# Designing a minibinder for an NmrA-like protein from Dothideomycetes

The binder covered a surface of loops and short helical stretches on an NmrA-like domain-containing protein from Dothideomycetes. Hydrophobic side chains made up one part of this site, and arginines and polar groups another. The 82-residue binder met it mainly with its first two helices and the loop between them.

Target sequence: MILFDVFRNFITSERSSTSLSFVNHSFLYMPALESISFAAFIVSMFHLPTRRPSPPSTMPIKTALVLRATGVQGTGVTRHLLEAGWKVHGLVAIADDARATKLKALGATLFQGSLADTSVVETAIQGCSALFLNQMPSFTDDSEIGEASSVLAIAKAAGVKHIVHSTQLTLNDPDVAVKFKDSIVAPAILEKGKVEQLVRDSGIPWTIIRPGYFMSNLIAPLVDFMFPELRQGIYRTSMPPGTALPLVDPDDIGAFAVAAFDDPQRFGGKVVSVAGEKLSIENIVAEISRKGRKEVKIAHRTKEEMEKESLNPLVAGQLLSVDLHEWVDLDEVRSWGLPLTPFNEFLDKHKDAIAV

Starting binder: MFEDADFDAEDLKNVINVLNFFFAMYGNDSDFTKEDIEKVFAFMKKYFPGSDKVVGLVRKLFEKGLTFEEVREILKKILEKK

Modelled complex:
Amino acid sequence: MILFDVFRNFITSERSSTSLSFVNHSFLYMPALESISFAAFIVSMFHLPTRRPSPPSTMPIKTALVLRATGVQGTGVTRHLLEAGWKVHGLVAIADDARATKLKALGATLFQGSLADTSVVETAIQGCSALFLNQMPSFTDDSEIGEASSVLAIAKAAGVKHIVHSTQLTLNDPDVAVKFKDSIVAPAILEKGKVEQLVRDSGIPWTIIRPGYFMSNLIAPLVDFMFPELRQGIYRTSMPPGTALPLVDPDDIGAFAVAAFDDPQRFGGKVVSVAGEKLSIENIVAEISRKGRKEVKIAHRTKEEMEKESLNPLVAGQLLSVDLHEWVDLDEVRSWGLPLTPFNEFLDKHKDAIAV
Amino acid sequence: MFEDADFDAEDLKNVINVLNFFFAMYGNDSDFTKEDIEKVFAFMKKYFPGSDKVVGLVRKLFEKGLTFEEVREILKKILEKK
Repeated sequence: MILFDVFRNFITSERSSTSLSFVNHSFLYMPALESISFAAFIVSMFHLPTRRPSPPSTMPIKTALVLRATGVQGTGVTRHLLEAGWKVHGLVAIADDARATKLKALGATLFQGSLADTSVVETAIQGCSALFLNQMPSFTDDSEIGEASSVLAIAKAAGVKHIVHSTQLTLNDPDVAVKFKDSIVAPAILEKGKVEQLVRDSGIPWTIIRPGYFMSNLIAPLVDFMFPELRQGIYRTSMPPGTALPLVDPDDIGAFAVAAFDDPQRFGGKVVSVAGEKLSIENIVAEISRKGRKEVKIAHRTKEEMEKESLNPLVAGQLLSVDLHEWVDLDEVRSWGLPLTPFNEFLDKHKDAIAV
Repeated sequence: MFEDADFDAEDLKNVINVLNFFFAMYGNDSDFTKEDIEKVFAFMKKYFPGSDKVVGLVRKLFEKGLTFEEVREILKKILEKK
């Protein structure tokens, strides 16, 4: 009874599709079956327990290639993908260090190489339906753009169905390249904009994520490089008093990336700004001071000091962030309905890394 | 290994600042490929062309397999002696 009804529905569906290779779910279990072997099917009319065959899983292959997988974004993206039931291939500079070992323990498959090693990229992307694209700028030539062009061609040939491209919130400002044309960090802005355009023109469905200011810059180990005087109770900054920063926990970028890979209908062709909270530098320092139980003084660079430091890329990079808060609407970001970690919760989560 | 060279203090500071920038912005010390490190050197050559002696030291240290942090700490120790 059940088998006969399934077979009849199968035939009807085939006729409406006019398929010449009418390979249908139910009939496939008997492909040659023809054969079957219709006698075997007749025998199945015995009073055996009815077993509804599970529909074949038509779920797409869920394997993603994550570039720079051991970095601050890549770690979060990898963990979120694995937790969502994706397989993860990671491209990494070093496949046997402590961070790579942790990713392998989570279940990632790692490939050692760079984007310049096209044979490694081709191997790593085999069987992937998704690509998380994240690159380091070249600053002095077009090699970031060439790397992106090569990876996109490889991804298209491999049948990648969705790219999530992470760039930077600074690109929301249409005048940013003109405003910062003389900055030593300006090439990064231009390169990220050019790669965004390559992604849009790739012929692969895409989502672009533009993350805000990373909360991880404010804790160890990165804070010791970003704000080396913080352990002495000094937060030295080129940002004016009252400057607000659109903060993001890099782990939340992973949540947005997975949401885009799992829902290409919703996220396809979207540019998604990601920031969880806008805080003034005074409030940022107050939170660090409170959680770290140490008084922290803000030291503002004078205009003369900033000019003297104009070739210090950390100082130049701070200036890129001064107006960044103007270029994100947090209500719009919240409307995606995804996790956005407040800074105080981030500090609680990383309390052993608070460097005061 | 650096005993016979007299490294300019401003060149050391500039190279340390570049190393700090790239590490903080684009990865931790174990995520940089050889190609990424060459981008760091190209940046130093473009913006700090007078720093060739310090850049030469940094290249030798990376070629010996030192990490980004190890290289940075060596440069900081040399600077502290000035």

All structures and binding effects here came from prediction, with no laboratory measurement. Each variant was compared with the working design, the best one up to that point.

## Helices 1 and 2 along the hydrophobic surface

Binding-wise, the variant with N17H and F21V was predicted to be impaired. Both replacements lay in helix 1, where histidine kept the asparagine's contact with target N312. Binder F21 had packed against target F139, V185, P313 and L314, whereas valine reached only the last two. Losing the ring was the likelier cause, though neither replacement was tried alone.

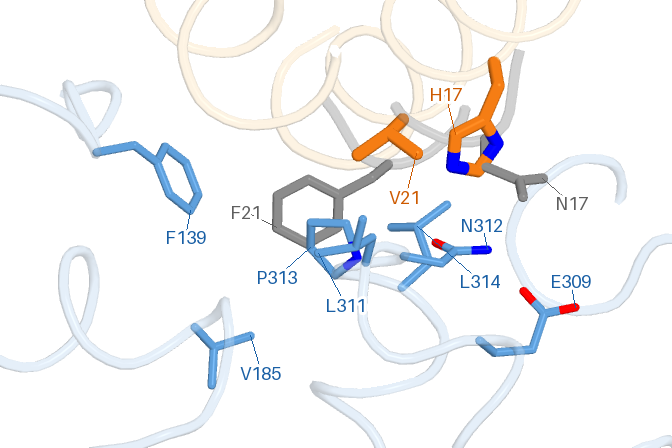
F21V and N17H near target F139, V185, N312, P313 and L314, with old side chains gray, new ones orange and target residues blue. Throughout, dashed lines are the polar contacts of just the one model drawn; some don't hold up in repeat predictions, and the text doesn't count them.

The binder bearing M25Q was modelled to engage the target about as tightly as the working design. Methionine in helix 1 had rested on target M226, which the more polar glutamine only grazed, so that contact seemed dispensable.

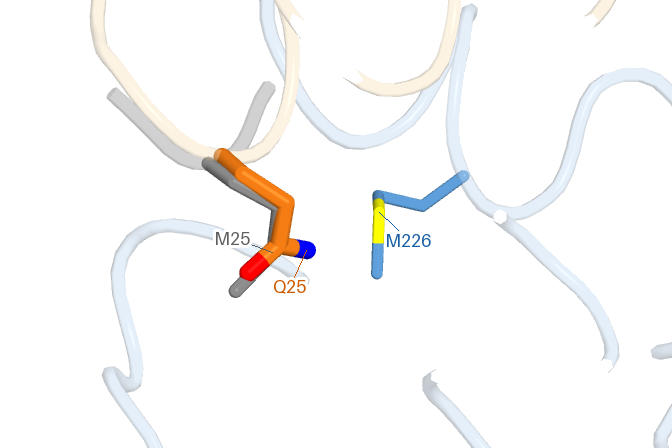
M25Q beside target M226.

A24V, next door, hardly moved predicted binding. Alanine had touched target M226, and valine added F225 and L314. There was apparently room for a branched hydrophobic side chain, but little reward for it.

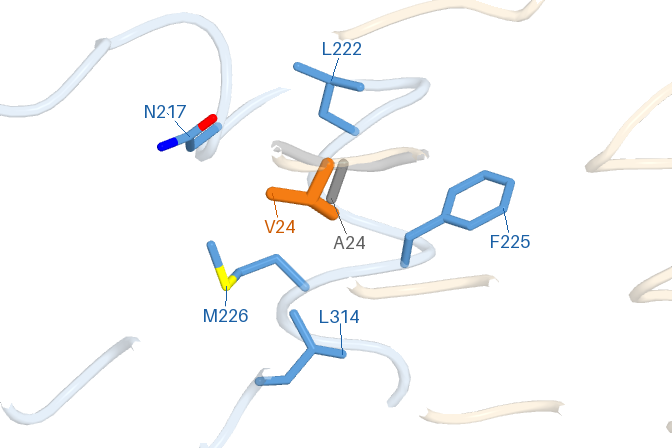
A24V among target L222, F225, M226 and L314.

Against the working design, the variant with F43A and R72F lost heavily on predicted affinity. Binder F43 in helix 2 had packed against target F139, I184 and P313, while alanine barely reached F139. In helix 4, R72 had lain against target F225, and phenylalanine found no steady partner. Stripping a large ring from a hydrophobic patch was a plausible cause, but the two losses could not be separated.

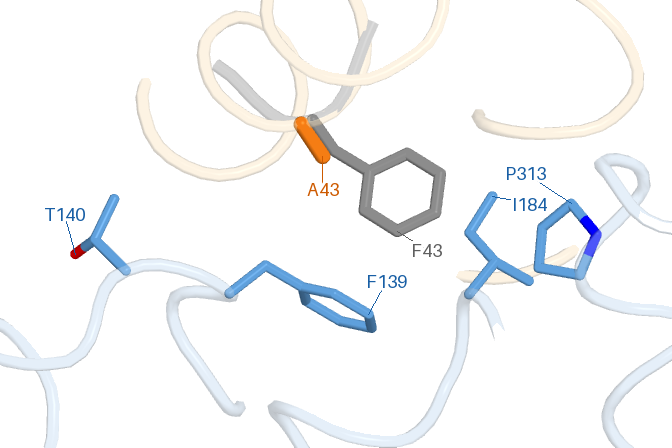
F43A facing target F139, T140, I184 and P313.

With F23W and K46H, recognition of the target was expected to continue essentially unaltered. Tryptophan in helix 1 covered target L222 and F225 as phenylalanine had, and histidine in helix 2 took over the lysine's packing on target T140.

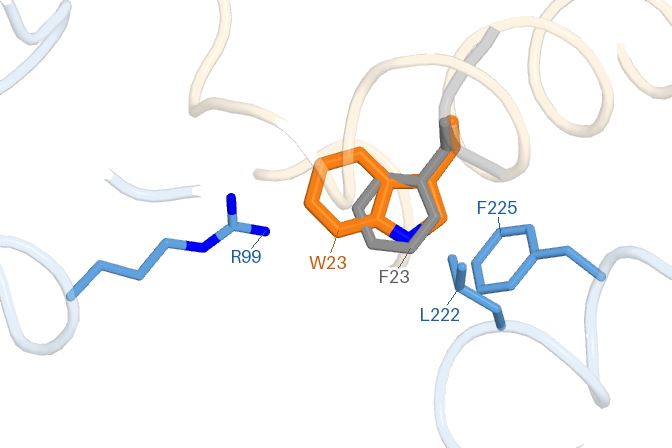
F23W near target R99, L222 and F225.

The outcome of F23Y was no real change in computed binding. Tyrosine also lay on target L222 and F225, and its hydroxyl gained no hydrogen bond to the target. The starting sequence remained the working design.

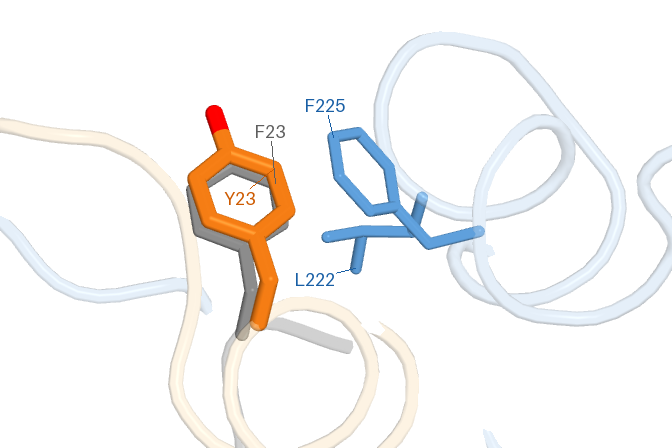
F23Y against target L222 and F225.

## The connecting loop and its flanking helices

Binding-wise, the variant combining F23Y with S30G was predicted to be improved. Loop residue S30 had hydrogen-bonded to target D97 and R99, whereas glycine bonded through its backbone to target R68. Binder G27 gained a backbone hydrogen bond to target R99, and binder N28 paired its backbone with that of target V72.

Since F23Y alone had been neutral, the gain pointed to S30G, at least alongside tyrosine. Glycine allows backbone angles that serine disfavors, and probably let the loop settle differently. Both replacements entered the working design.

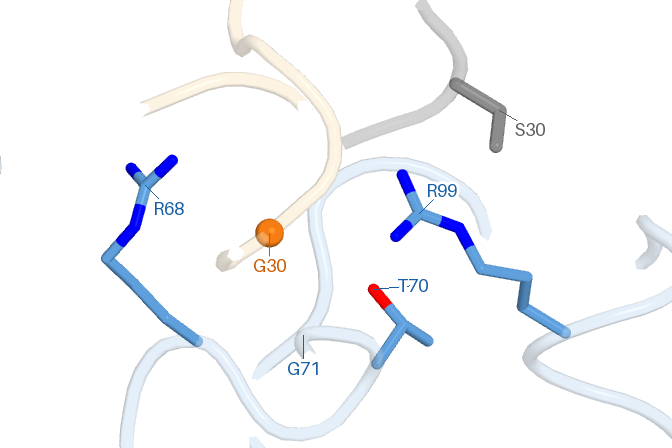
S30G near target R68, T70, G71 and R99, with the old binder laid onto the new pose.

The binder bearing N20I and K46N was expected to hold the target about as tightly as the working design. Isoleucine in helix 1 kept the contact with target F225 and added L314, while asparagine at 46 still touched target T140. As with A24V, extra hydrophobic contact here brought no evident benefit.

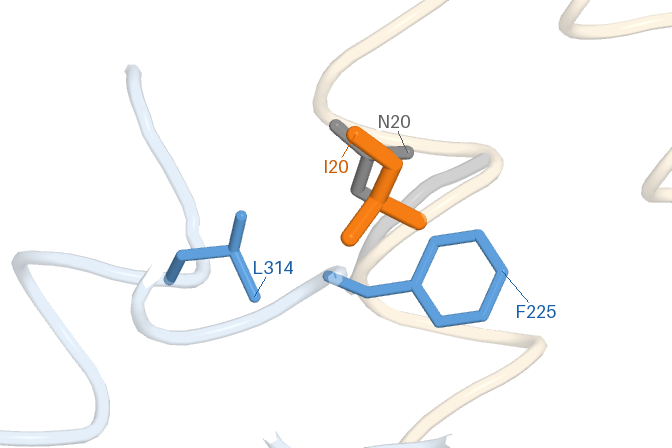
N20I beside target F225 and L314.

N17Q with D31A impaired predicted binding. Glutamine kept the contact with target N312. Loop residue D31 had hydrogen-bonded to target T70 and formed a salt bridge with R99, while alanine retained only the packing on target I94. Those lost polar contacts probably outweighed any relief from no longer having a negative charge near target D97, although D31A was not isolated.

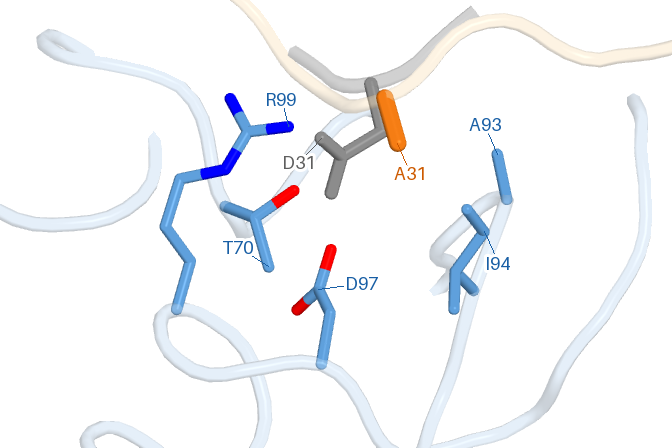
D31A near target T70, A93, I94, D97 and R99.

Against the working design, the variant with Y23P and A24V roughly tied on predicted affinity. Proline kept the contact with target F225 but lost L222, and valine added F225 to its contact with M226. Backbone pairing with target V72 passed from binder N28 to G27. Proline usually disrupts helices, but may have been tolerated this near the end of helix 1.

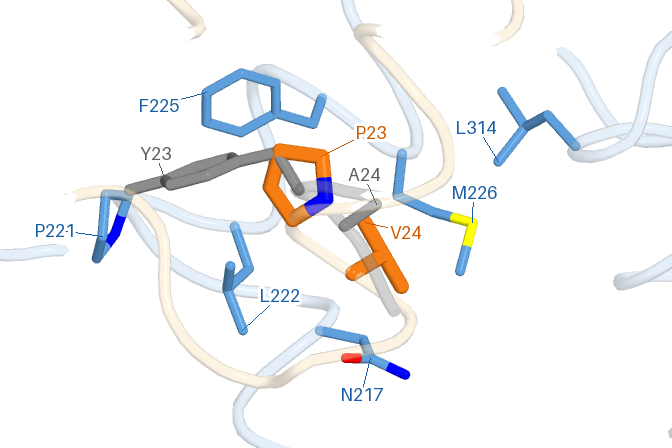
Y23P and A24V near target P221, L222, F225, M226 and L314.

With Y26A, recognition of the target was predicted to improve. At the end of helix 1, tyrosine had packed on target M136, P137 and F139 and made a backbone hydrogen bond to R68. Alanine packed on R68 and M136, and its backbone bonded to target N134. Binder M25 now reached target P137, V18 reached P313, and G27 paired with the backbone of target V72.

The ring had plenty of contacts, yet its bulk may have kept the helix end and loop from seating closely. Y26A joined the working design.

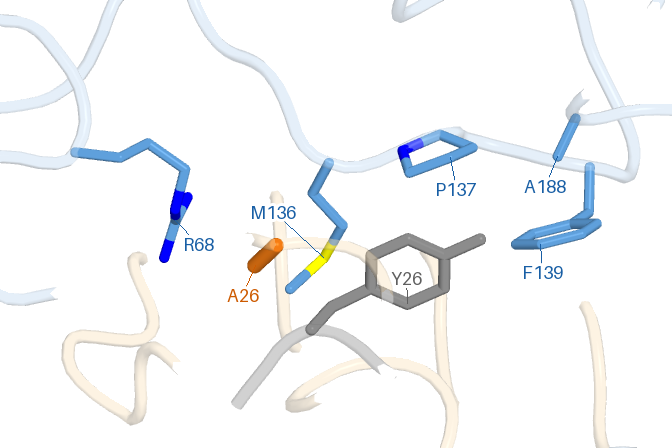
Y26A near target R68, M136, P137 and F139.

## Helix 1 and the loop's side chains

The outcome of N14Q was no appreciable change in modelled binding. Neither amide made steady contact with the target from this early position in helix 1.

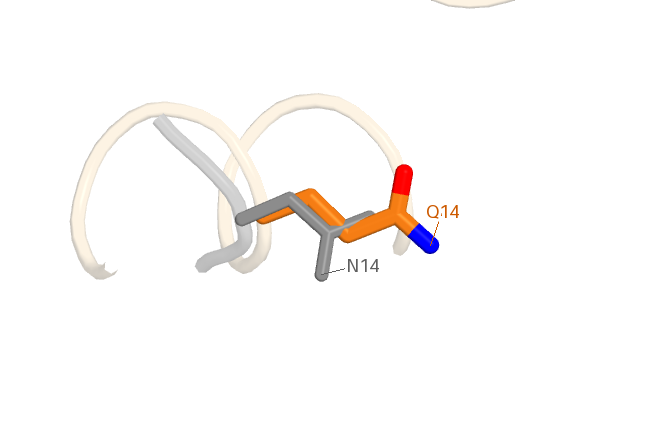
N14Q, with no target residue close enough to be drawn.

Binding-wise, the D29Y variant came out impaired in the prediction. In the working design, this loop aspartate formed a salt bridge with target R68 and hydrogen bonds to T70 and the backbone of G71. Tyrosine instead packed on R68 and target N134 through P137, and binder K39 ended up near the like-charged R68. Broader packing apparently could not replace a carboxylate in this polar spot.

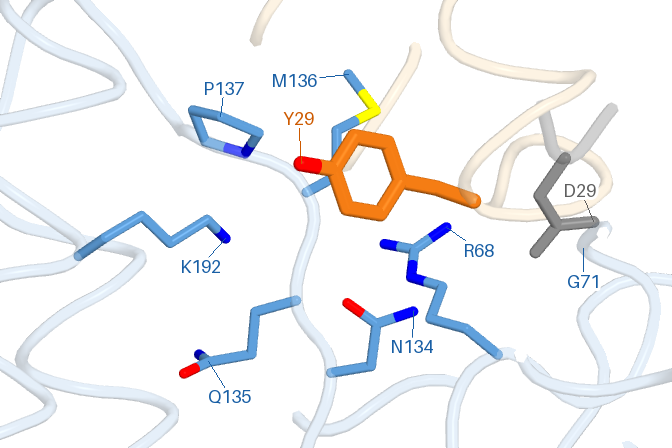
D29Y near target R68, G71 and N134 through P137.

The binder bearing M25Q and F32A was modelled to engage the target less tightly than the working design. Glutamine touched target M136 where methionine had touched P137. In the loop, F32 had packed on M136, but alanine only brushed target A93, and binder D29 lost its hold on target G71. The ring may have braced the loop. M25Q had been neutral earlier, but in a different setting, so the blame remained uncertain.

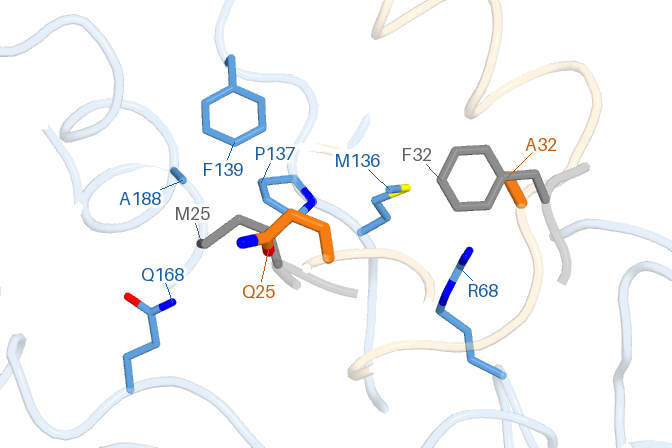
M25Q and F32A near target R68, M136, P137 and F139.

N28S with I37K weakened computed binding. Loop residue N28 had packed on target V72 and hydrogen-bonded to S216 and N217, while the shorter serine only touched L222. Binder G27 and D29 also lost their bonds to target V72 and T70, respectively. Position 37 in helix 2 had no steady target contact either way, which made N28S the more direct suspect, though lysine could have disturbed the binder's own packing.

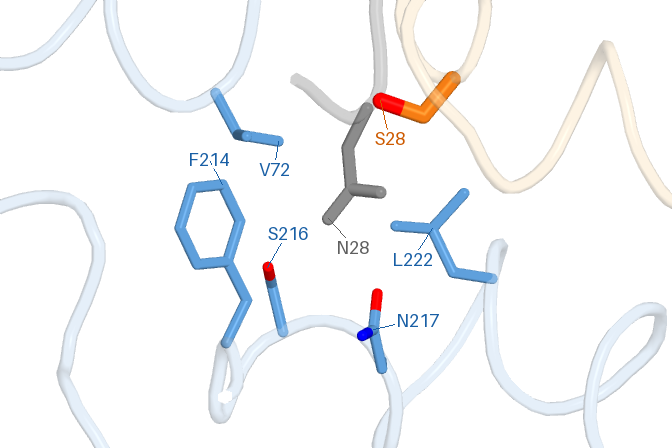
N28S near target V72, S216, N217 and L222.

Against the working design, the N20R variant lost on predicted affinity. Arginine kept the contact with target F225 and added P228 and L314, but the binder shifted and its D29 came away from target T70. Isoleucine had been tolerated here earlier, so arginine's length or charge may have been the problem.

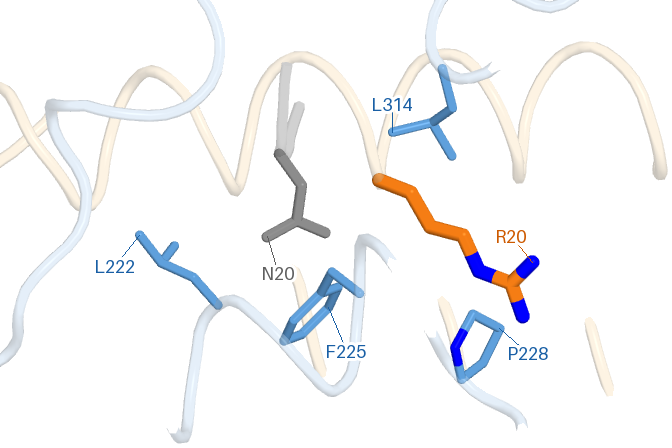
N20R near target L222, F225, P228 and L314.

## What the target wanted from a binder

The best design carried F23Y, Y26A and S30G. It was predicted to bind better than the start, with a confidently modelled interface.

Final binder: MFEDADFDAEDLKNVINVLNFFYAMAGNDGDFTKEDIEKVFAFMKKYFPGSDKVVGLVRKLFEKGLTFEEVREILKKILEKK

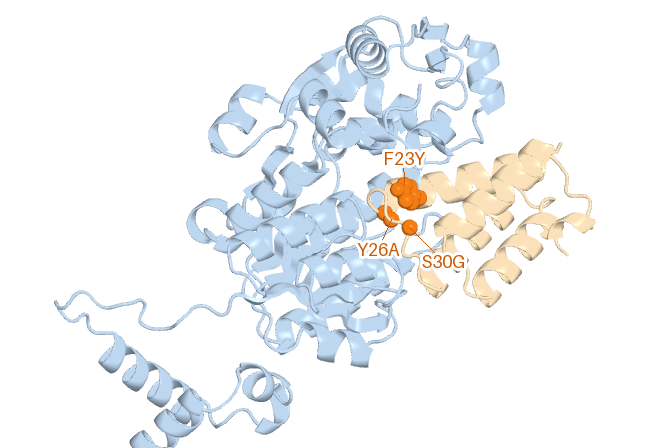
The final complex, with the target pale blue, the binder pale orange and the side chains that differ from the start as orange spheres.

The predictions favored large hydrophobic side chains at binder 21 and 43, against target F139 and P313, and at 32, against M136, although each was only tested within a pair of replacements. They favored small residues at 26 and 30, apparently so that the loop could approach closely. That loop did best with N28 reaching target S216 and N217, D29 paired with target R68, and aspartate kept at 31 near T70 and R99.

Binder positions 14, 23, 24 and 46 were permissive, and extra packing around target F225 and L314 brought no predicted gain. The models argued against a bulky ring at 26 or 29, arginine at 20, and trimming the loop's polar side chains at 28 and 31.